# Tuning a nanobody against an EthD family reductase

The starting design is a nanobody that sits against a patch of helix and strand on its target, an EthD family reductase, using CDR3, CDR2 and one framework residue.

Target: MSVKLTVIYDNPADPRAFEEHYRSTHVPLAGKVPGVRRAELAKVFPKEDGSPTPAYRVAELYFDEYGSAVAAIGTPEGKALLDDAQTLGRSGVKFLLCDIER

Starting binder: QVQLQESGGGLVQAGGSLRLSCAASGRTSSINVMGWFRQAPGKEREFVAAIFWGSGSAYDADSVKGRFAISRDNAKNTVYLQMNSLKPEDTAVYYCAADTADILRLLQQKADYWGQGTQVTVSS

Computed backbone of the complex, before any changes:
């Protein structure tokens, strides 16, 4: 796998509302995007002392190559997913298109 | 500031060809990536093709792959969309877009600059 899109969410103001939307709306949208070889959806472990973590959730979408990622993200389904990620990430979100080096 | 002006749209028979142009003016040295989008009546605007200004690397939507080709002319600050084997389904307003930062912003349709669009109509 040579390319990935990494989505990093900052801590939301309302984590319960975030999780409800993530499960009911966001994850199904991710499942509709063509050309994604694999997805990893992760929740950041809380710190032992209860202090804020540097991020809340991370998603990784994997593609065979750069052109495949561009084509997938450029579909209506890909745009819908990223638009929804923007809504979820109203407290902060980063999108990183990464070259996976060996 | 950058201004984008599309041209080359029109009416064409199915199977025909058109070439769209998008001329950039103003502070064009800041442009990193340019692309084409289209919006058919009653549909959301969708990605067609993108090109990196410096490298000339080009990428296109699967729906137009093999039929459309994006290219650039750095001397004229212009990008082109060569459209071959046109189908009625390609009927849309075609928009040029440019971004100073990256392709993700372009693909999210959050590009810094947009043209006003040019109509392409493909009759059967």

Numbering runs sequentially along each chain, not by an antibody scheme. In the binder's CDR3, Leu104 reaches a hydrophobic cluster, flanked by Ile103, Leu107, Gln108 and Gln109. From CDR2, Phe52 and Tyr59 meet the target's Tyr66, while framework Phe47 rests on the target's Val70 and Gly74.

All structures and outcomes here are computed predictions, untested by experiment. Each design is built from and compared with the current lead, initially the starting binder.

## 1. Methionine in place of Leu107, arginine in place of Gln109

The binder's Leu107 lies against target Val70 and Ile73, and its Gln109 against target Lys79. Does a variant with methionine and arginine at these positions hold on more tightly?

Prediction: Seemingly not; its grip loosens sharply. No reliable bound arrangement emerges. Arginine might be repelled by Lys79, but the two changes cannot be judged separately.

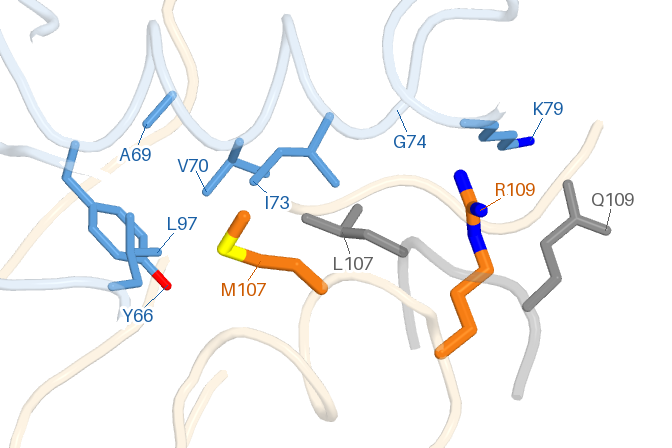
Methionine and arginine at binder positions 107 and 109 near target Val70, Ile73 and Lys79, with old side chains gray, new ones orange and target residues blue. Here and below, any dashes link polar atoms that lie close in one sampled model; the text goes by what most predictions agree on, which may be fewer bonds.

## 2. Phenylalanine in place of Leu104

The binder's Leu104 nestles among target Leu5, Ile73, Phe95 and Leu97. Could phenylalanine here weaken the interaction?

Prediction: Yes, it likely weakens it greatly. The binder's placement becomes uncertain. Both side chains are hydrophobic, so the rigid, bulkier ring is probably a poor fit.

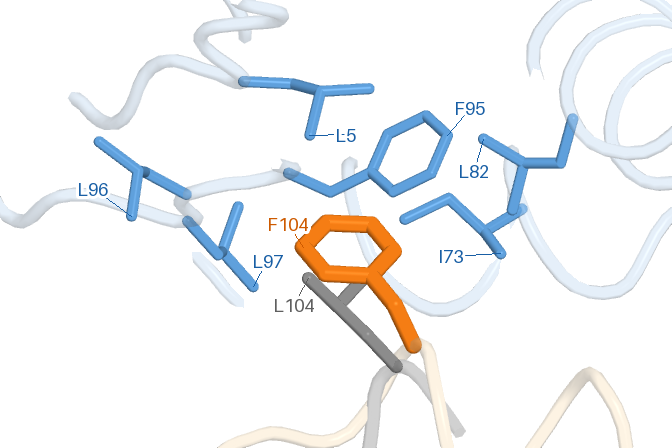
Phenylalanine in place of binder Leu104, among target Leu5, Ile73, Phe95 and Leu97.

## 3. Aspartate in place of Ser55

Ser55, in the binder's CDR2, makes no lasting contact with the target. Should you prioritize aspartate here when choosing which binders to make?

Prediction: Yes, prioritize it; modelled binding rises, and this becomes the current lead. Aspartate makes no lasting contact either, so the contacts do not explain the gain.

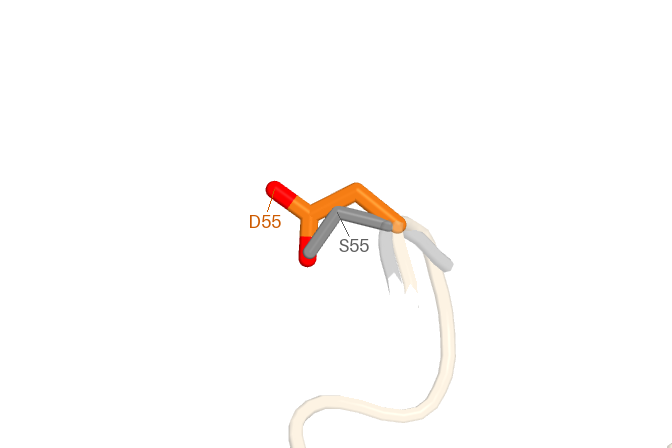
Aspartate in place of binder Ser55, with no target residue close enough to draw.

## 4. Glutamate in place of Leu104

Glutamate replaces the binder leucine that touches target Leu5, Ile73, Phe95 and Leu97. Which tag fits this variant: better, worse or tie?

Prediction: Worse, by a wide margin, with no dependable complex. Burying a carboxylate among nonpolar side chains probably strips away its water without offering a partner in return.

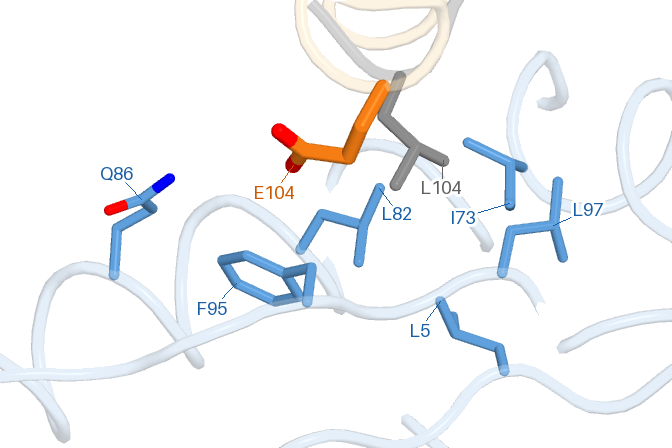
Glutamate in place of binder Leu104, near target Leu5, Ile73, Phe95 and Leu97.

## 5. Glutamate in place of Lys110

Lys110, in the binder's CDR3, only grazes target Asp83 and Gln86. Does reversing its charge with glutamate help or hurt?

Prediction: Neither, so the current lead keeps lysine. Glutamate just brushes Gln86, suggesting a position too peripheral for charge to matter much.

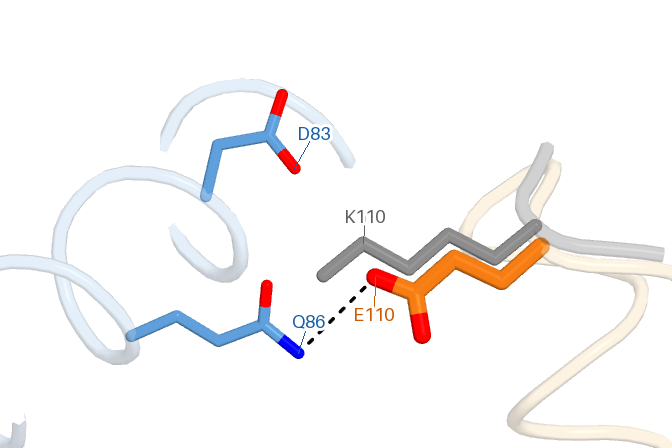
Glutamate in place of binder Lys110, beside target Asp83 and Gln86.

## 6. Arginine in place of Tyr59, tryptophan in place of Leu107

The binder's Tyr59 covers target Tyr66, Gly67 and Val70, while its Leu107 meets Val70 and Ile73. Does the arginine and tryptophan variant hold on more tightly?

Prediction: Seemingly not; its grip is far looser, and its position is unresolved. Either the new charge or the extra bulk could be responsible.

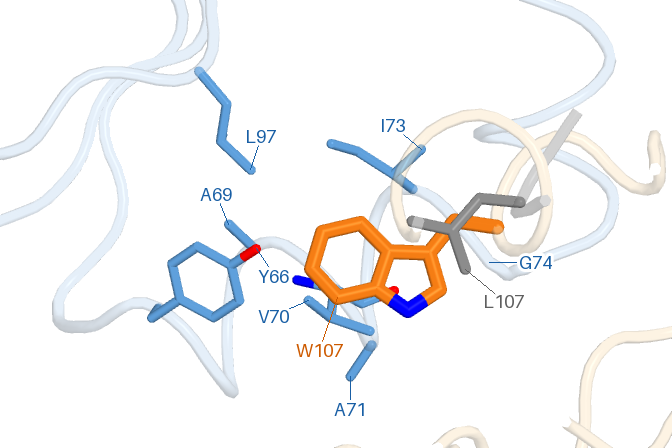
Tryptophan in place of binder Leu107, overlaid on the earlier design's pose near target Val70 and Ile73.

## 7. Isoleucine in place of Tyr59

Here the binder's Tyr59 changes alone. Could isoleucine, replacing the ring over target Tyr66, Gly67 and Val70, weaken the interaction?

Prediction: Yes, it likely weakens it severely, leaving no trustworthy docking geometry. Glycine leaves helix backbone exposed, and a flat ring may cover that surface better than a branched side chain can.

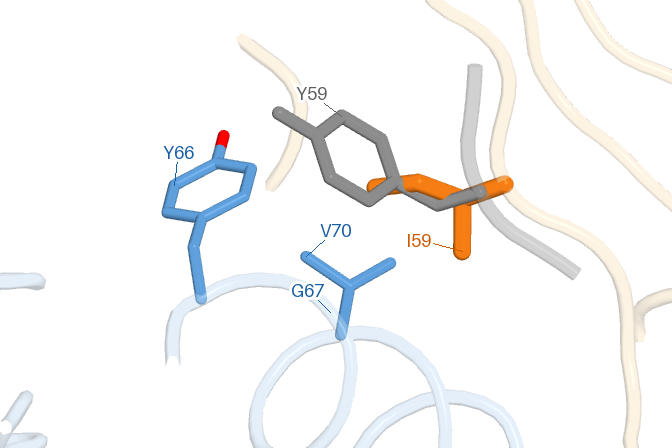
Isoleucine in place of binder Tyr59, facing target Tyr66, Gly67 and Val70.

## 8. Asparagine in place of Tyr59

Asparagine is smaller and more polar than the binder tyrosine spanning target Tyr66, Gly67 and Val70. Should you prioritize it?

Prediction: No, deprioritize it; expected binding falls, though less than with isoleucine. Asparagine still meets Tyr66 and Val70 but loses Gly67. Its planar amide may be a partial stand-in for the ring.

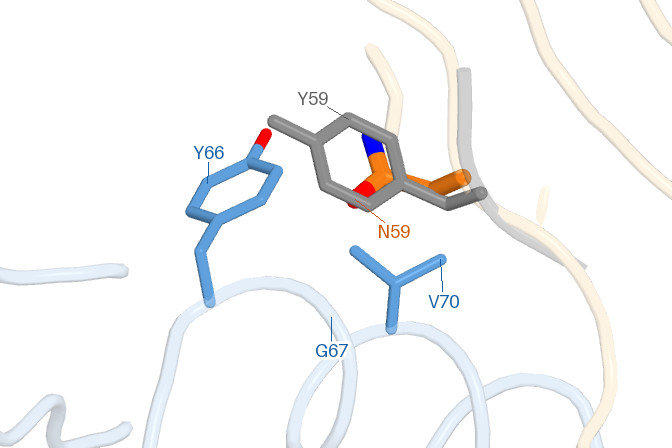
Asparagine in place of binder Tyr59, facing target Tyr66, Gly67 and Val70.

## 9. Tyrosine in place of Phe52, aspartate in place of Leu104

The binder's Phe52 leans on target Tyr66, and its Leu104 occupies the cluster around target Ile73 and Phe95. Is the tyrosine and aspartate variant better, worse or a tie?

Prediction: Much worse, with no clear binding mode. Charge in the cluster is the likely culprit, given glutamate's result, although this pair isolates neither change.

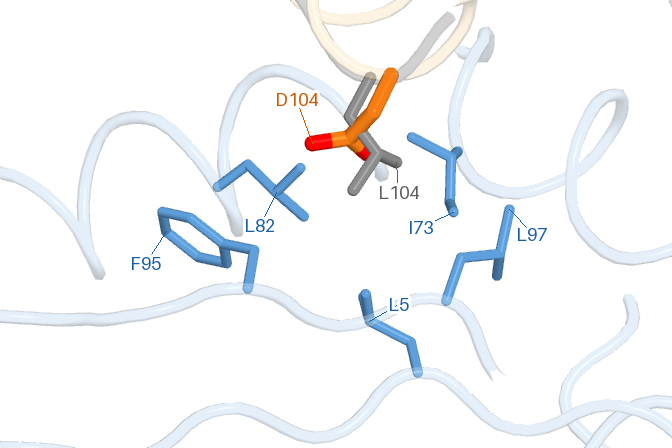
Aspartate in place of binder Leu104, overlaid on the earlier design's pose near target Leu5, Ile73 and Phe95.

## 10. Methionine in place of Gln108

The binder's Gln108 rests against target Leu82. Does methionine, similar in length but nonpolar, help or hurt?

Prediction: It helps, and joins Asp55 in the current lead. Methionine keeps the Leu82 contact and also reaches target Gln86 and Phe95. Its flexible side chain probably extends the hydrophobic packing around binder Leu104 better than an amide can.

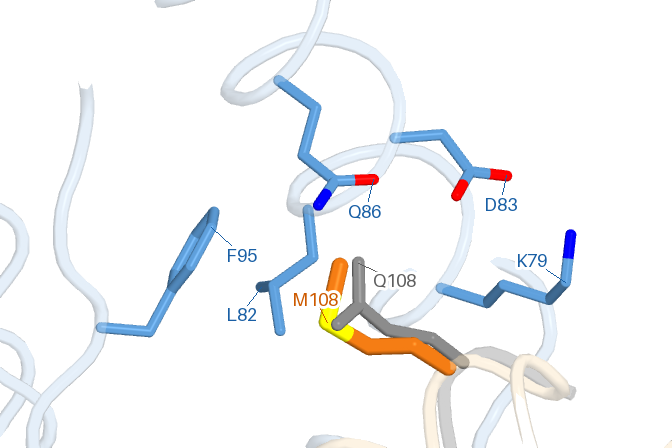
Methionine in place of binder Gln108, near target Leu82, Gln86 and Phe95.

## 11. Asparagine in place of Ser57

Ser57, in the binder's CDR2, has no consistent partner on the target. Does the asparagine variant hold on more tightly?

Prediction: Seemingly not; its grip stays similar, and serine remains. Asparagine finds no partner either, which may be why this polar swap matters little.

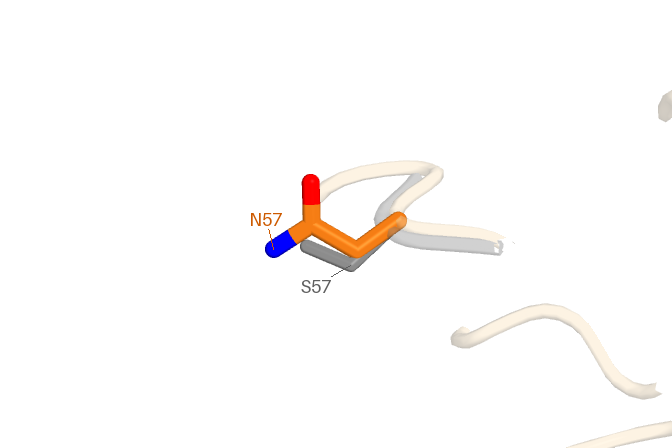
Asparagine in place of binder Ser57, with no target residue close enough to draw.

## 12. Valine in place of Tyr59, arginine in place of Leu107

Both binder residues touch target Val70, with Tyr59 also covering Tyr66 and Gly67, and Leu107 reaching Ile73. Could valine and arginine together weaken the interaction?

Prediction: Yes, likely by a great deal, and no convincing complex forms. Valine may share isoleucine's shortcomings, while arginine brings charge to a nonpolar surface; their shares are unknown.

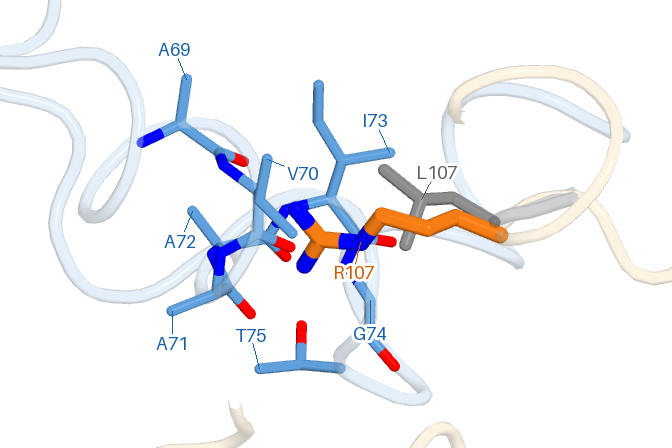
Arginine in place of binder Leu107, overlaid on the earlier design's pose near target Val70, Ile73 and Gly74.

## 13. Tyrosine in place of Phe52

This change adds just a hydroxyl to the binder ring that leans on target Tyr66. Should you prioritize it?

Prediction: No, deprioritize it; computed binding falls. Tyrosine keeps the contact and adds a hydrogen bond to Tyr66, but binder Ile103 loses the contact it has with Tyr66 in the current lead. The new bond may not repay the lost packing and the cost of dehydrating a hydroxyl.

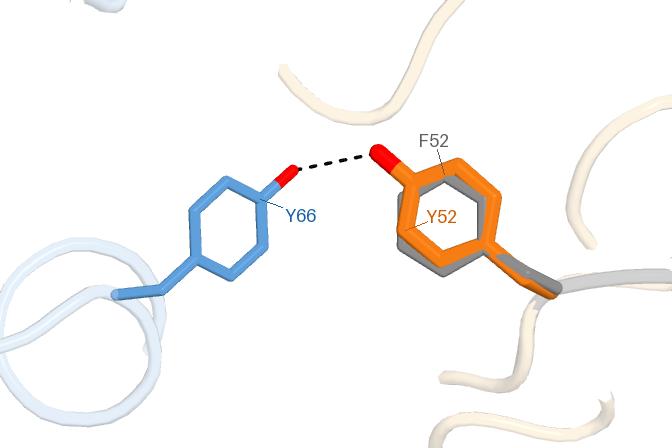
Tyrosine in place of binder Phe52, beside target Tyr66.

## 14. Phenylalanine in place of Tyr59, asparagine in place of Leu107

The binder's ring over target Tyr66, Gly67 and Val70 loses its hydroxyl, and its leucine against Val70 and Ile73 becomes an amide. Would you tag this better, worse or tie?

Prediction: Far worse, with the binder's position in doubt. Asparagine plausibly suits those nonpolar partners poorly, but the missing hydroxyl could matter too.

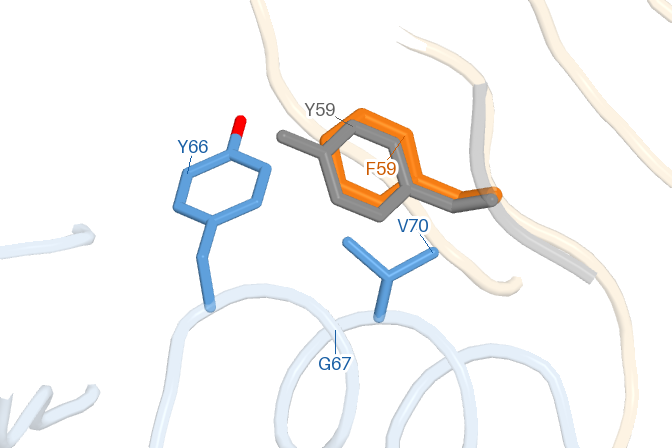
Phenylalanine in place of binder Tyr59, overlaid on the earlier design's pose near target Tyr66, Gly67 and Val70.

## 15. Proline in place of Ile103, arginine in place of Leu107

In the current lead, Ile103 touches target Tyr66 and Val70, and Leu107 touches target Val70 and Ile73. Do proline and arginine help or hurt?

Prediction: They hurt badly, and the interface cannot be reliably placed. Proline may distort the CDR3 backbone, arginine may spoil hydrophobic packing, or both.

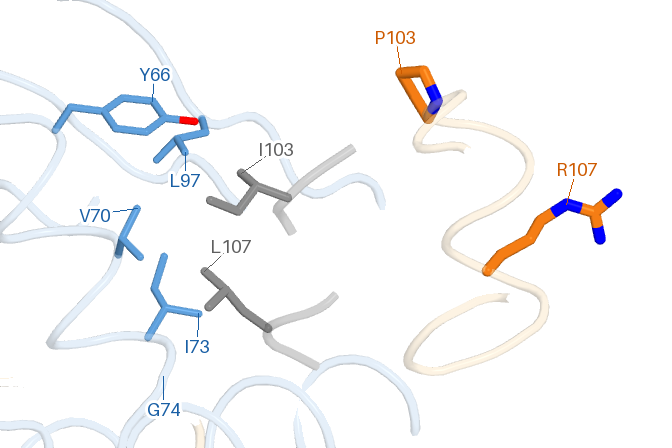
Proline and arginine at binder positions 103 and 107, overlaid on the earlier design's pose near target Tyr66, Val70 and Ile73.

## 16. Valine in place of Met34, glutamate in place of Ala101

Neither Met34 in the binder's CDR1 nor Ala101 in its CDR3 stays in contact with the target. Does the valine and glutamate variant hold on more tightly?

Prediction: Seemingly yes, and both changes enter the current lead. Neither new residue engages the target steadily, so the contacts offer no explanation, and neither change can take sole credit.

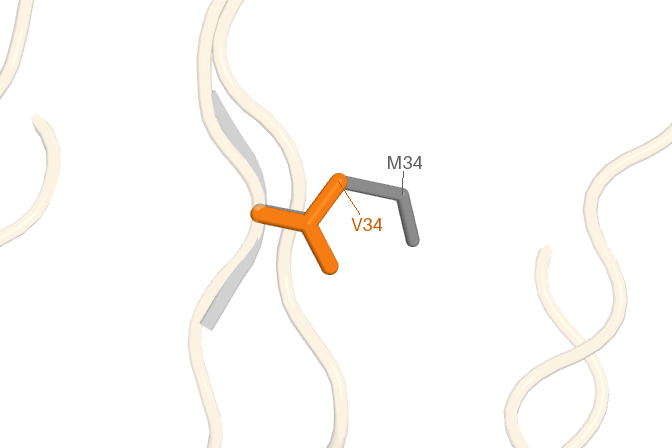
Valine in place of binder Met34, with no target residue close enough to draw.

## 17. Lysine in place of Tyr59

Lysine puts a flexible, charged chain where the binder's ring covers target Tyr66, Gly67 and Val70. Could it weaken the interaction?

Prediction: Yes, it likely weakens it greatly, so tyrosine stays. Lysine reaches Gly67 and Val70 but loses Tyr66, suggesting that a slender chain cannot replace the ring's broad face.

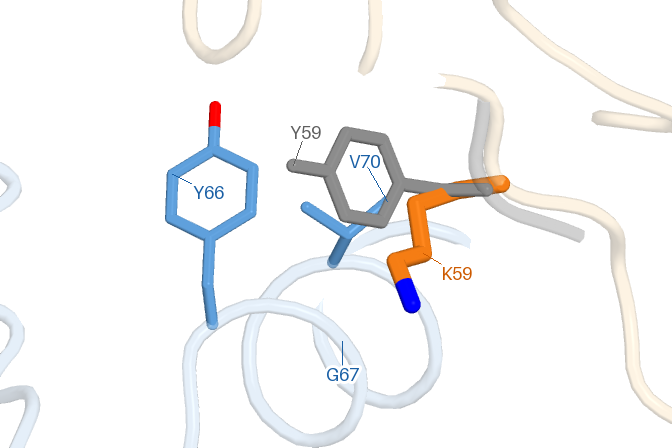
Lysine in place of binder Tyr59, facing target Tyr66, Gly67 and Val70.

## What this target wants

The best design is design 16, carrying Val34, Asp55, Glu101 and Met108. It is predicted to bind far better than the start, with a confidently modelled interface.

Final binder: QVQLQESGGGLVQAGGSLRLSCAASGRTSSINVVGWFRQAPGKEREFVAAIFWGDGSAYDADSVKGRFAISRDNAKNTVYLQMNSLKPEDTAVYYCAADTEDILRLLMQKADYWGQGTQVTVSS

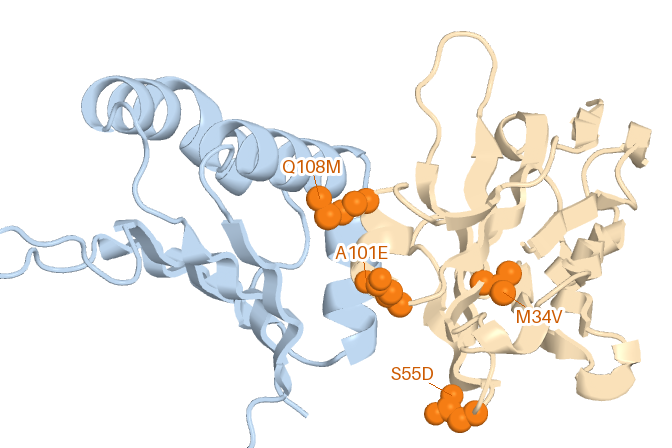
The final complex, with the target pale blue, the binder pale orange and side chains that differ from the start as orange spheres.

The predictions favor a closely fitted, largely hydrophobic binder surface. In CDR3, that means leucine at 104 for the target's Leu5, Ile73, Phe95 and Leu97, and methionine at 108 to span target Leu82, Gln86 and Phe95. In CDR2, it means phenylalanine at 52 and tyrosine at 59 around target Tyr66.

The binder's Ile103, Leu107 and Gln109 are sensible to keep, though they change only in pairs, and Phe47 makes contact but is never varied. Outside the contact surface, the predictions favor Asp55 and the Val34 and Glu101 pair, for reasons that remain unclear.

They argue against charge or a bulky ring at binder position 104, against giving up the ring at 59, and against trading packing for a hydrogen bond at 52.